# Building a helical binder against an oily metallopeptidase site

A glutamate stands out in this site because nearly everything around it is greasy. It belongs to the HExxH motif, the classic zinc-binding signature of metallopeptidases, and its neighbours are mostly methionine, leucine, isoleucine, alanine and aromatic side chains. A binder here has to cover oil while coping with one buried-looking charge.

The target is a metallopeptidase from Planctomycetia, possibly one domain of a longer protein. The binder is an 81-residue minibinder built from three helices. All structures and binding outcomes described here are computed; none has been measured.

Target sequence: MMILHELAHAYHDQVFGFEHPRIKAAYNRVAAEGIYDSVQRNNGKMERAYGMNNHKEYFAESSEAFFGTNDFYPFDHEQLKRHDPRMDRLLGELWRTAEP

Starting binder: DREKEKRKEKQKKYIERVSRVMRIFIKQAPNDKVLDKIIERLKKKAKKHKDDEDAEFFEKMIKILEKYAKEFKEKRKKEED

In silico complex, binder last:
Amino acid sequence: MMILHELAHAYHDQVFGFEHPRIKAAYNRVAAEGIYDSVQRNNGKMERAYGMNNHKEYFAESSEAFFGTNDFYPFDHEQLKRHDPRMDRLLGELWRTAEP
Amino acid sequence: DREKEKRKEKQKKYIERVSRVMRIFIKQAPNDKVLDKIIERLKKKAKKHKDDEDAEFFEKMIKILEKYAKEFKEKRKKEED
Repeated sequence: MMILHELAHAYHDQVFGFEHPRIKAAYNRVAAEGIYDSVQRNNGKMERAYGMNNHKEYFAESSEAFFGTNDFYPFDHEQLKRHDPRMDRLLGELWRTAEP
Repeated sequence: DREKEKRKEKQKKYIERVSRVMRIFIKQAPNDKVLDKIIERLKKKAKKHKDDEDAEFFEKMIKILEKYAKEFKEKRKKEED
């Protein structure tokens, strides 16, 4: 279901702007590290994560996992914490769910 | 029977996640124009799939998003007054 994905895009655009430098830096880092080059999709196949298409998709896909469901590994928040702990912490800040 | 129960549980959890995101969105976002576009697209999908096994889920999701859109607009109206 695409609703969370679209809401994440809207939040990214409306609250921060799509060119938010911390999100772009996080995308560039994980793209360079290759941690999303071959991950399991919910159909069982290993694919490049959709979030690697650009920094906007990275934010949206990671946000879906953060709130509990995504189509690519990491599929949920606990898997996100293990797979991409820096993005997990950043999302806690951006979505205002982290302790001050 | 068990498959139907699992499907409804997954849909319930997804609705809860959308609701959590919407509560944050309403507090942080400056307007609701993107939300109106999302609702419009969902209504078009619901019409095309009214006999689909997921038709009830789409209708519930639309009602929830419309509730938050109304709350958003009323919050803005109060702030303008």

The glutamate is the target's Glu6. Around it lie Met1, Met2, Ile3, Leu4, Leu7, Ala10 and Tyr11, with Phe67 and Trp95 to one side and Gln14, Val15 and Arg96 towards the edge. The binder's helix 1 supplies most of the contacts, helix 2 covers Glu6 and its surroundings, and helix 3 reaches Met1 and Ile3. Each step below changes the running best, which moves on only when a new design ranks better.

## Lys45→Ala, Phe58→Tyr and Lys78→Ala

On the binder, Lys45 in helix 2 lies against the target's Met2, and Phe58 in helix 3 lies against Met1. Lys78, further along helix 3, touches nothing on the target.

Together, the three substitutions are predicted to improve binding, and they become the running best. Ala45 loses the Met2 contact, Tyr58 keeps Met1, and the binder's Ile38 gains Ile3. Removing a charge beside an oily methionine may help, but the three changes can't be separated.

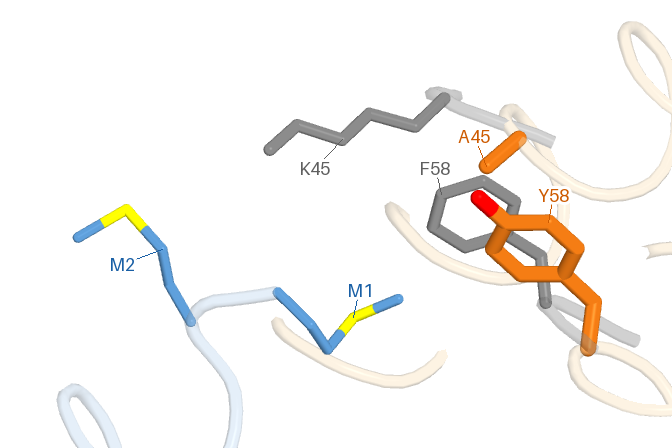
Binder substitutions Phe58→Tyr and Lys45→Ala near the target's Met1 and Met2, with old side chains in gray, new ones in orange and target residues in blue. Each close-up shows one of several predicted models, with close polar atoms joined by dashes; the description keeps to bonds found in a majority of the models.

## Tyr14→Glu

Tyr14, in helix 1, packs on the target's Met1, Ile3 and Leu4, and its side chain also hydrogen-bonds to the backbone of all three. Glutamate is shorter, and it is charged.

This substitution is expected to reduce affinity, so the running best stays. Glu14 keeps only a marginal contact with Met1, and the hydrogen bonds disappear. Losing both kinds of contact at once is the likely cause.

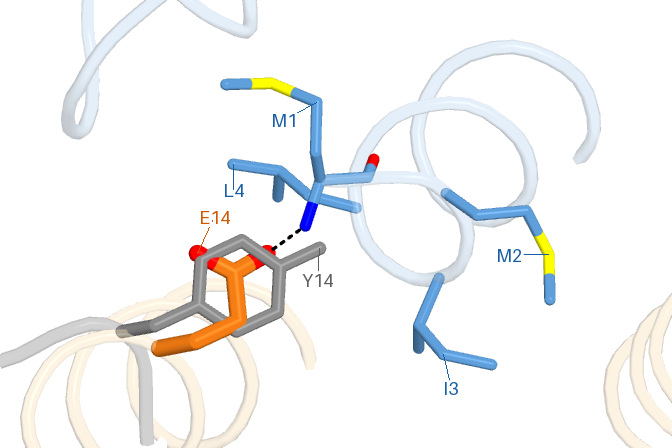
Binder substitution Tyr14→Glu beside the target's Met1, Met2, Ile3 and Leu4.

## Tyr14→Asn and Ile24→Leu

The same tyrosine changes again, now to a small polar residue. Alongside it, Ile24, which packs on the target's Tyr11, Phe67 and Trp95 from helix 1, becomes its isomer leucine.

The pair ranks far worse and is dropped. Asn14 touches only Met1, Leu24 keeps only Phe67, and the whole binder shifts on the target. Lost hydrophobic contact at both positions probably contributes, though the pair doesn't show how much each matters.

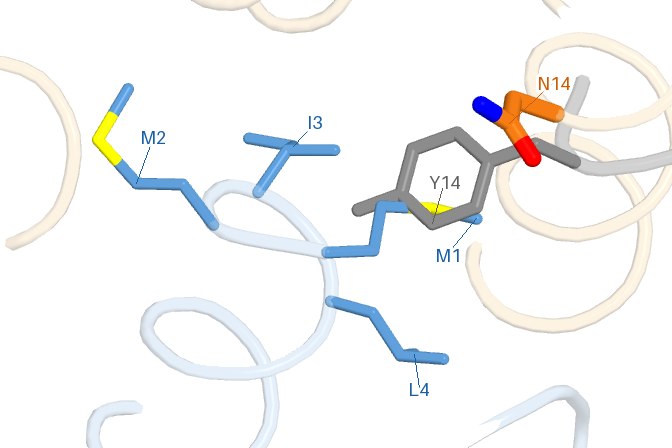
Binder substitution Tyr14→Asn beside the target's Met1, Met2, Ile3 and Leu4.

## Phe25→His and Met61→Val

Phe25, in helix 1, packs on the target's Ala10 and Tyr11. Met61, in helix 3, packs on Ile3. Histidine keeps a ring but adds polarity, while valine is a shorter hydrophobic residue.

The pair is predicted to be harmful, and the running best is unchanged. Locally, His25 looks well engaged: it packs on Leu7, Ala10, Tyr11 and Trp95 and hydrogen-bonds to the backbone of Leu7. Val61 keeps Ile3. Elsewhere, though, Tyr14 loses its hydrogen bond to Met1 and its packing on Leu4, which may outweigh the local gains.

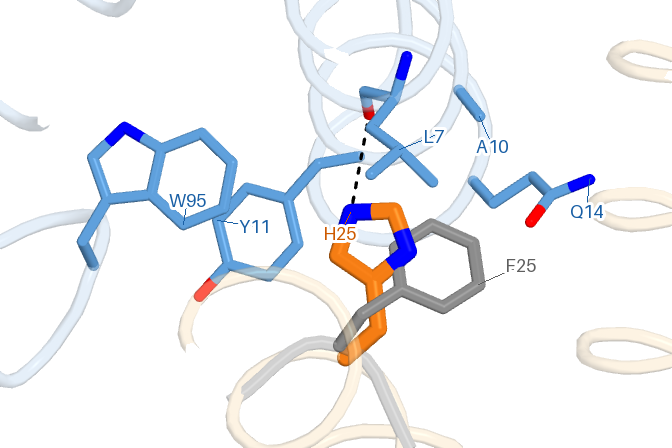
Binder substitution Phe25→His among the target's Leu7, Ala10, Tyr11, Gln14 and Trp95.

## Leu35→Val

Leu35 sits in helix 2 and makes only a glancing contact with the target's Leu7. Valine is slightly smaller and equally hydrophobic.

Even so, the variant ranks worse and is not carried forward. Val35 has no steady target contact, and the binder's Asn31 loses its hydrogen bond to Gln14. Such a slight direct contact doesn't clearly explain the result.

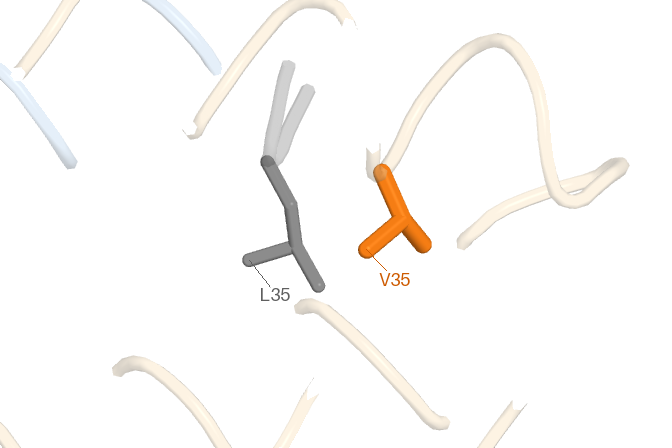
Binder substitution Leu35→Val, with the old binder laid onto the new pose; no target residue is close enough to be drawn.

## Arg20→Tyr and Gln28→Met

Both positions are in helix 1. Arg20 packs on the target's Phe67. Gln28 packs on Tyr11, Val15 and Arg96, and also hydrogen-bonds to Arg96.

This combination is expected to reduce affinity, leaving the running best in place. Tyr20 still packs on Phe67, and Met28 holds all three packing partners but not the hydrogen bond. Methionine's lack of polarity beside Arg96 is a plausible weakness, though the change at position 20 could also be involved.

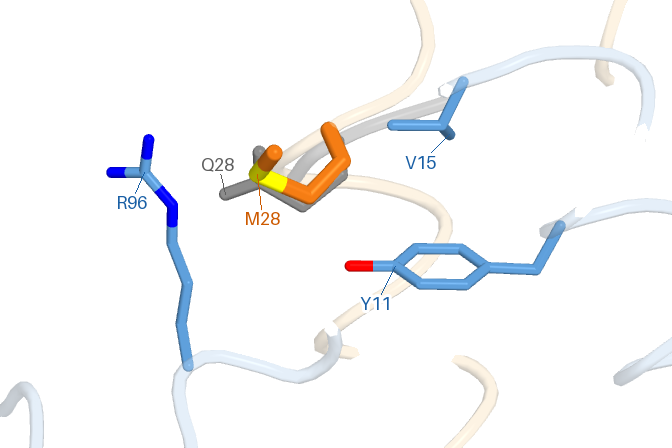
Binder substitution Gln28→Met beside the target's Tyr11, Val15 and Arg96.

## Arg17→His

Arg17, near the start of the helix 1 contact surface, packs on the target's Phe67 and Gly68. Histidine is shorter but can still offer a polar ring.

The substitution is predicted to be harmless, with a ranking about level with the running best, which stays as it was. His17 packs on the same two residues and hydrogen-bonds to the backbone of Phe67. Arginine's length and charge seem to matter little here.

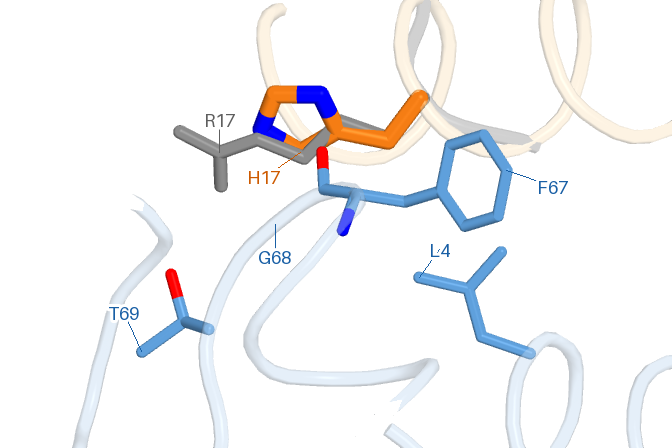
Binder substitution Arg17→His near the target's Leu4, Phe67, Gly68 and Thr69.

## Tyr14→Phe

This substitution is a clean test of Tyr14, because phenylalanine keeps the ring and removes only the hydroxyl. The tyrosine packs on Met1, Ile3 and Leu4 and hydrogen-bonds to their backbone.

Phenylalanine is predicted to impair binding, and the tyrosine remains. Phe14 packs on the same three target residues, but every hydrogen bond is gone. The hydroxyl therefore appears to add something that packing alone can't replace.

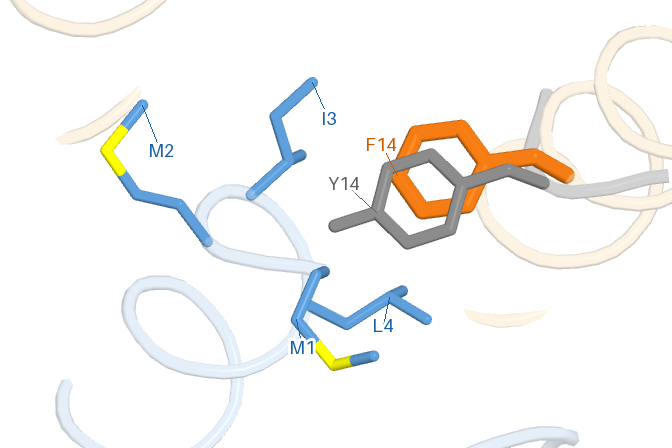
Binder substitution Tyr14→Phe beside the target's Met1, Met2, Ile3 and Leu4.

## Gln28→Tyr

Gln28 is changed alone this time. It packs on the target's Tyr11, Val15 and Arg96 and hydrogen-bonds to Arg96. Tyrosine brings a larger, aromatic side chain that still carries a polar group.

The new design ranks better and becomes the running best. Tyr28 packs on Val15 and Arg96, without the old hydrogen bond or a steady Tyr11 contact. An aromatic ring often sits well against arginine, which may be the benefit here.

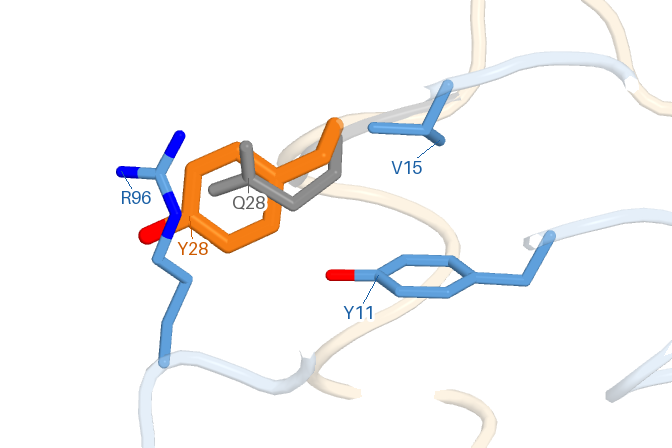
Binder substitution Gln28→Tyr beside the target's Tyr11, Val15 and Arg96.

## Tyr28→Trp and Ile38→Asn

Tyr28 now packs on the target's Val15 and Arg96. Ile38, in helix 2, packs on Ile3, Glu6 and Leu7. One substitution enlarges an aromatic residue, and the other puts a polar amide in place of a hydrophobic side chain.

The pair is predicted to be harmful and is set aside. Trp28 touches only Tyr11, Asn38 moves to Ala10 and a hydrogen bond with Gln14, and the binder shifts. Loss of Ile38's oily contacts is a likely factor, but tryptophan's own effect remains unclear.

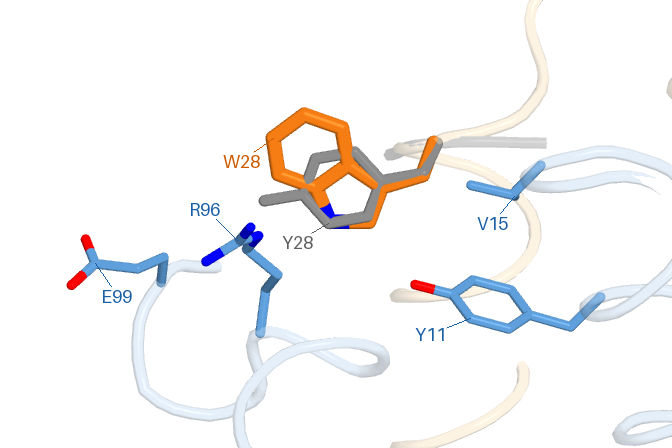
Binder substitution Tyr28→Trp near the target's Tyr11, Val15, Arg96 and Glu99.

## Ile38→Thr

Here Ile38 changes by itself. It packs on Ile3, Glu6 and Leu7, and threonine is smaller and more polar.

This variant ranks worse, so isoleucine stays. Thr38 packs only on Ala10, and Tyr14 loses its contact with Leu4. The site around Ile3 and Leu7 seems to favour a fuller hydrophobic side chain.

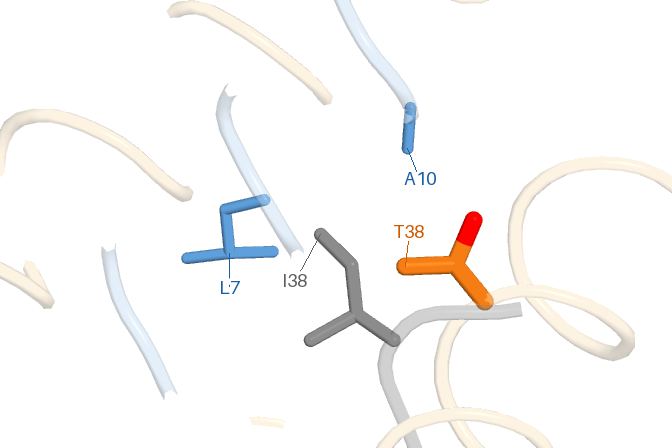
Binder substitution Ile38→Thr near the target's Leu7 and Ala10, with the old binder laid onto the new pose.

## Arg17→Ala

Arg17 packs on the target's Phe67 and Gly68 and hydrogen-bonds to the backbone of Phe67. Alanine removes nearly all of that side chain.

The substitution is expected to enhance affinity, and it joins the running best. Ala17 keeps only the packing on Phe67. A long, flexible, charged side chain may cost more to hold in place than its contacts return.

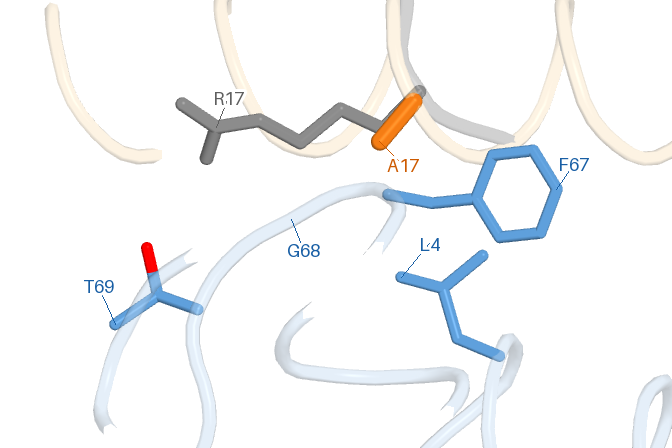
Binder substitution Arg17→Ala near the target's Leu4, Phe67, Gly68 and Thr69.

## Val18→Ser

Val18, one residue along helix 1, packs on the target's Ile3 and Leu4. Serine is smaller and polar.

The result ranks far worse and is rejected. Ser18 only grazes Ile3, Leu4 and Leu7, while Tyr14 loses its hydrogen bond to Leu4. A polar group facing these oily residues is a poor match.

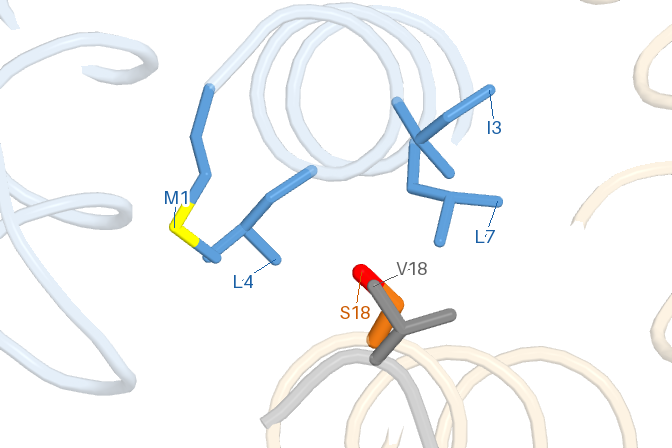
Binder substitution Val18→Ser near the target's Met1, Ile3, Leu4 and Leu7.

## Leu35→Phe and Arg41→Leu

Leu35 still makes only a glancing contact with Leu7. Arg41, also in helix 2, forms a salt bridge with the target's Glu6, which leucine cannot do.

The pair is predicted to impair binding, and neither change is kept. Phe35 grazes Leu7 much as before, while Leu41 gives up Glu6 and packs on Met2. The lost salt bridge is an obvious suspect, but this pair alone can't convict it.

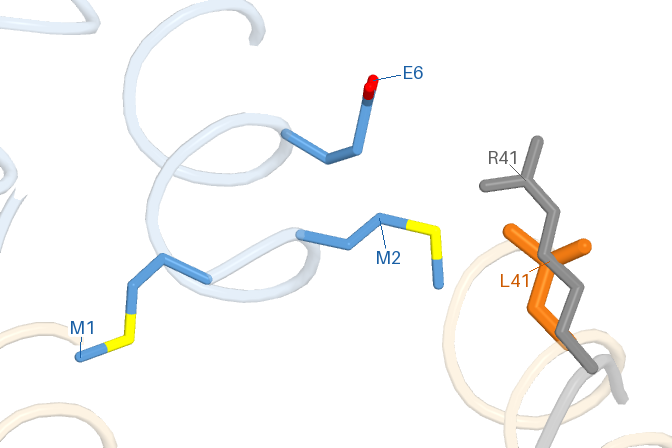
Binder substitution Arg41→Leu near the target's Met1, Met2 and Glu6.

## Arg41→Ala

This step removes the same salt bridge to Glu6 without touching Leu35. Alanine is too short to replace the contact.

The variant ranks about the same, so the running best stands. Ala41 has no steady target contact, yet little changes. The salt bridge seems to contribute little overall, perhaps because pairing the charges means stripping water from both.

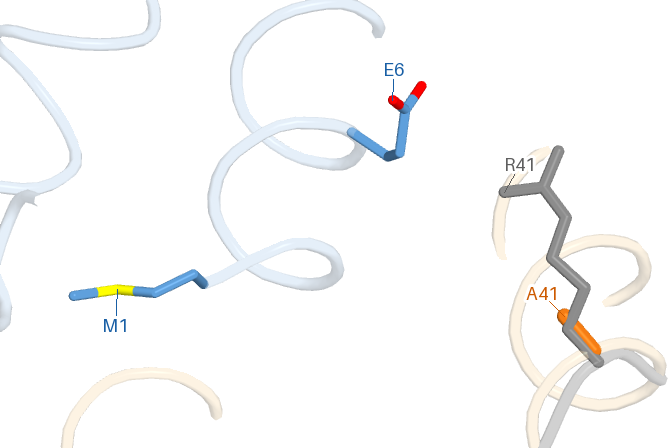
Binder substitution Arg41→Ala near the target's Met1 and Glu6.

## Met22→Ser and Asp81→Gln

Met22, in helix 1, packs on the target's Leu7. Asp81, the binder's last residue, touches nothing on the target.

Together these substitutions are predicted to be helpful, and the design becomes the running best. Ser22 only grazes Leu7, Gln81 remains clear of the target, and Val34 loses its contact with Glu6. The contacts don't explain the gain, and the pair doesn't show which change matters.

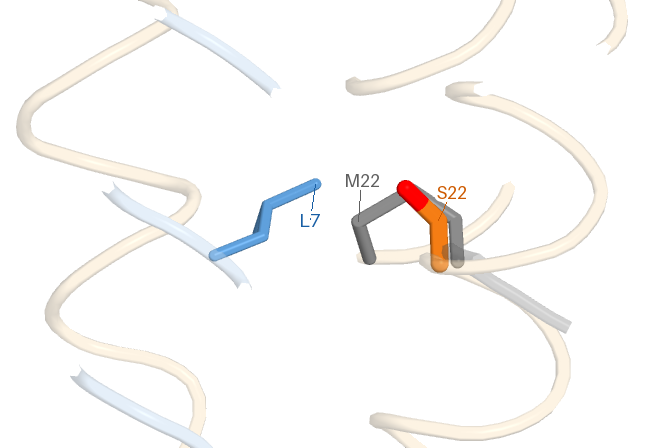
Binder substitution Met22→Ser beside the target's Leu7.

## The best design

The last running best is the overall best, and it ranks far better than the starting binder. It carries Arg17→Ala, Met22→Ser, Gln28→Tyr, Lys45→Ala, Phe58→Tyr, Lys78→Ala and Asp81→Gln, and its interface is modelled with confidence.

Final binder: DREKEKRKEKQKKYIEAVSRVSRIFIKYAPNDKVLDKIIERLKKAAKKHKDDEDAEFYEKMIKILEKYAKEFKEKRKAEEQ

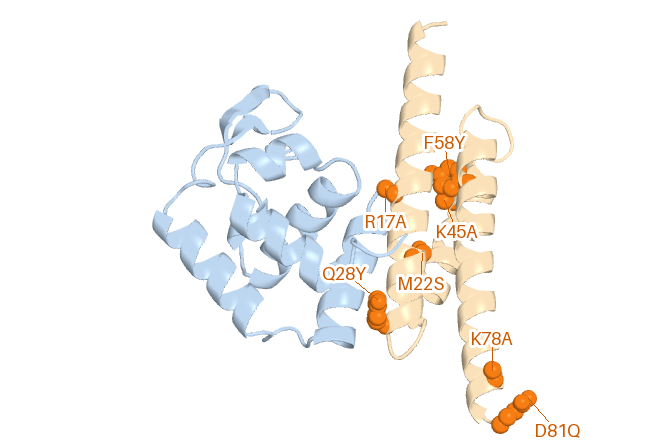
The whole final complex, with the target in pale blue, the binder in pale orange and the side chains that differ from the start shown as orange spheres.

## What this target wants from a binder

The predictions favor a helix 1 that is hydrophobic where it meets the target's oily core. Position 14 wants tyrosine: it needs both the ring, to pack on Met1, Ile3 and Leu4, and the hydroxyl, to hydrogen-bond to their backbone. Position 18 wants a hydrophobic side chain such as valine, and serine there is costly. Val21, Ile24 and Phe25 fill the surface around Leu7, Tyr11, Phe67 and Trp95. Changes at 24 and 25 were tried only in losing pairs, so keeping those residues is the cautious choice.

At position 28, beside Val15 and Arg96, tyrosine is favored over glutamine. Methionine and tryptophan appeared only in losing pairs, so their own effects are uncertain. In helix 2, position 38 wants isoleucine to cover Ile3 and Leu7, not threonine. Leu35 is best left alone despite its slight contact.

Charge earns less than it might seem to. Alanine beats arginine at position 17, and it matches arginine at 41 even though the salt bridge to Glu6 is lost. The main things to avoid are polar replacements facing Ile3, Leu4 and Leu7, and any change that costs Tyr14 its hydrogen bonds. The gains that came in groups, at 45, 58 and 78 and at 22 and 81, are best treated as packages until each change is tested alone.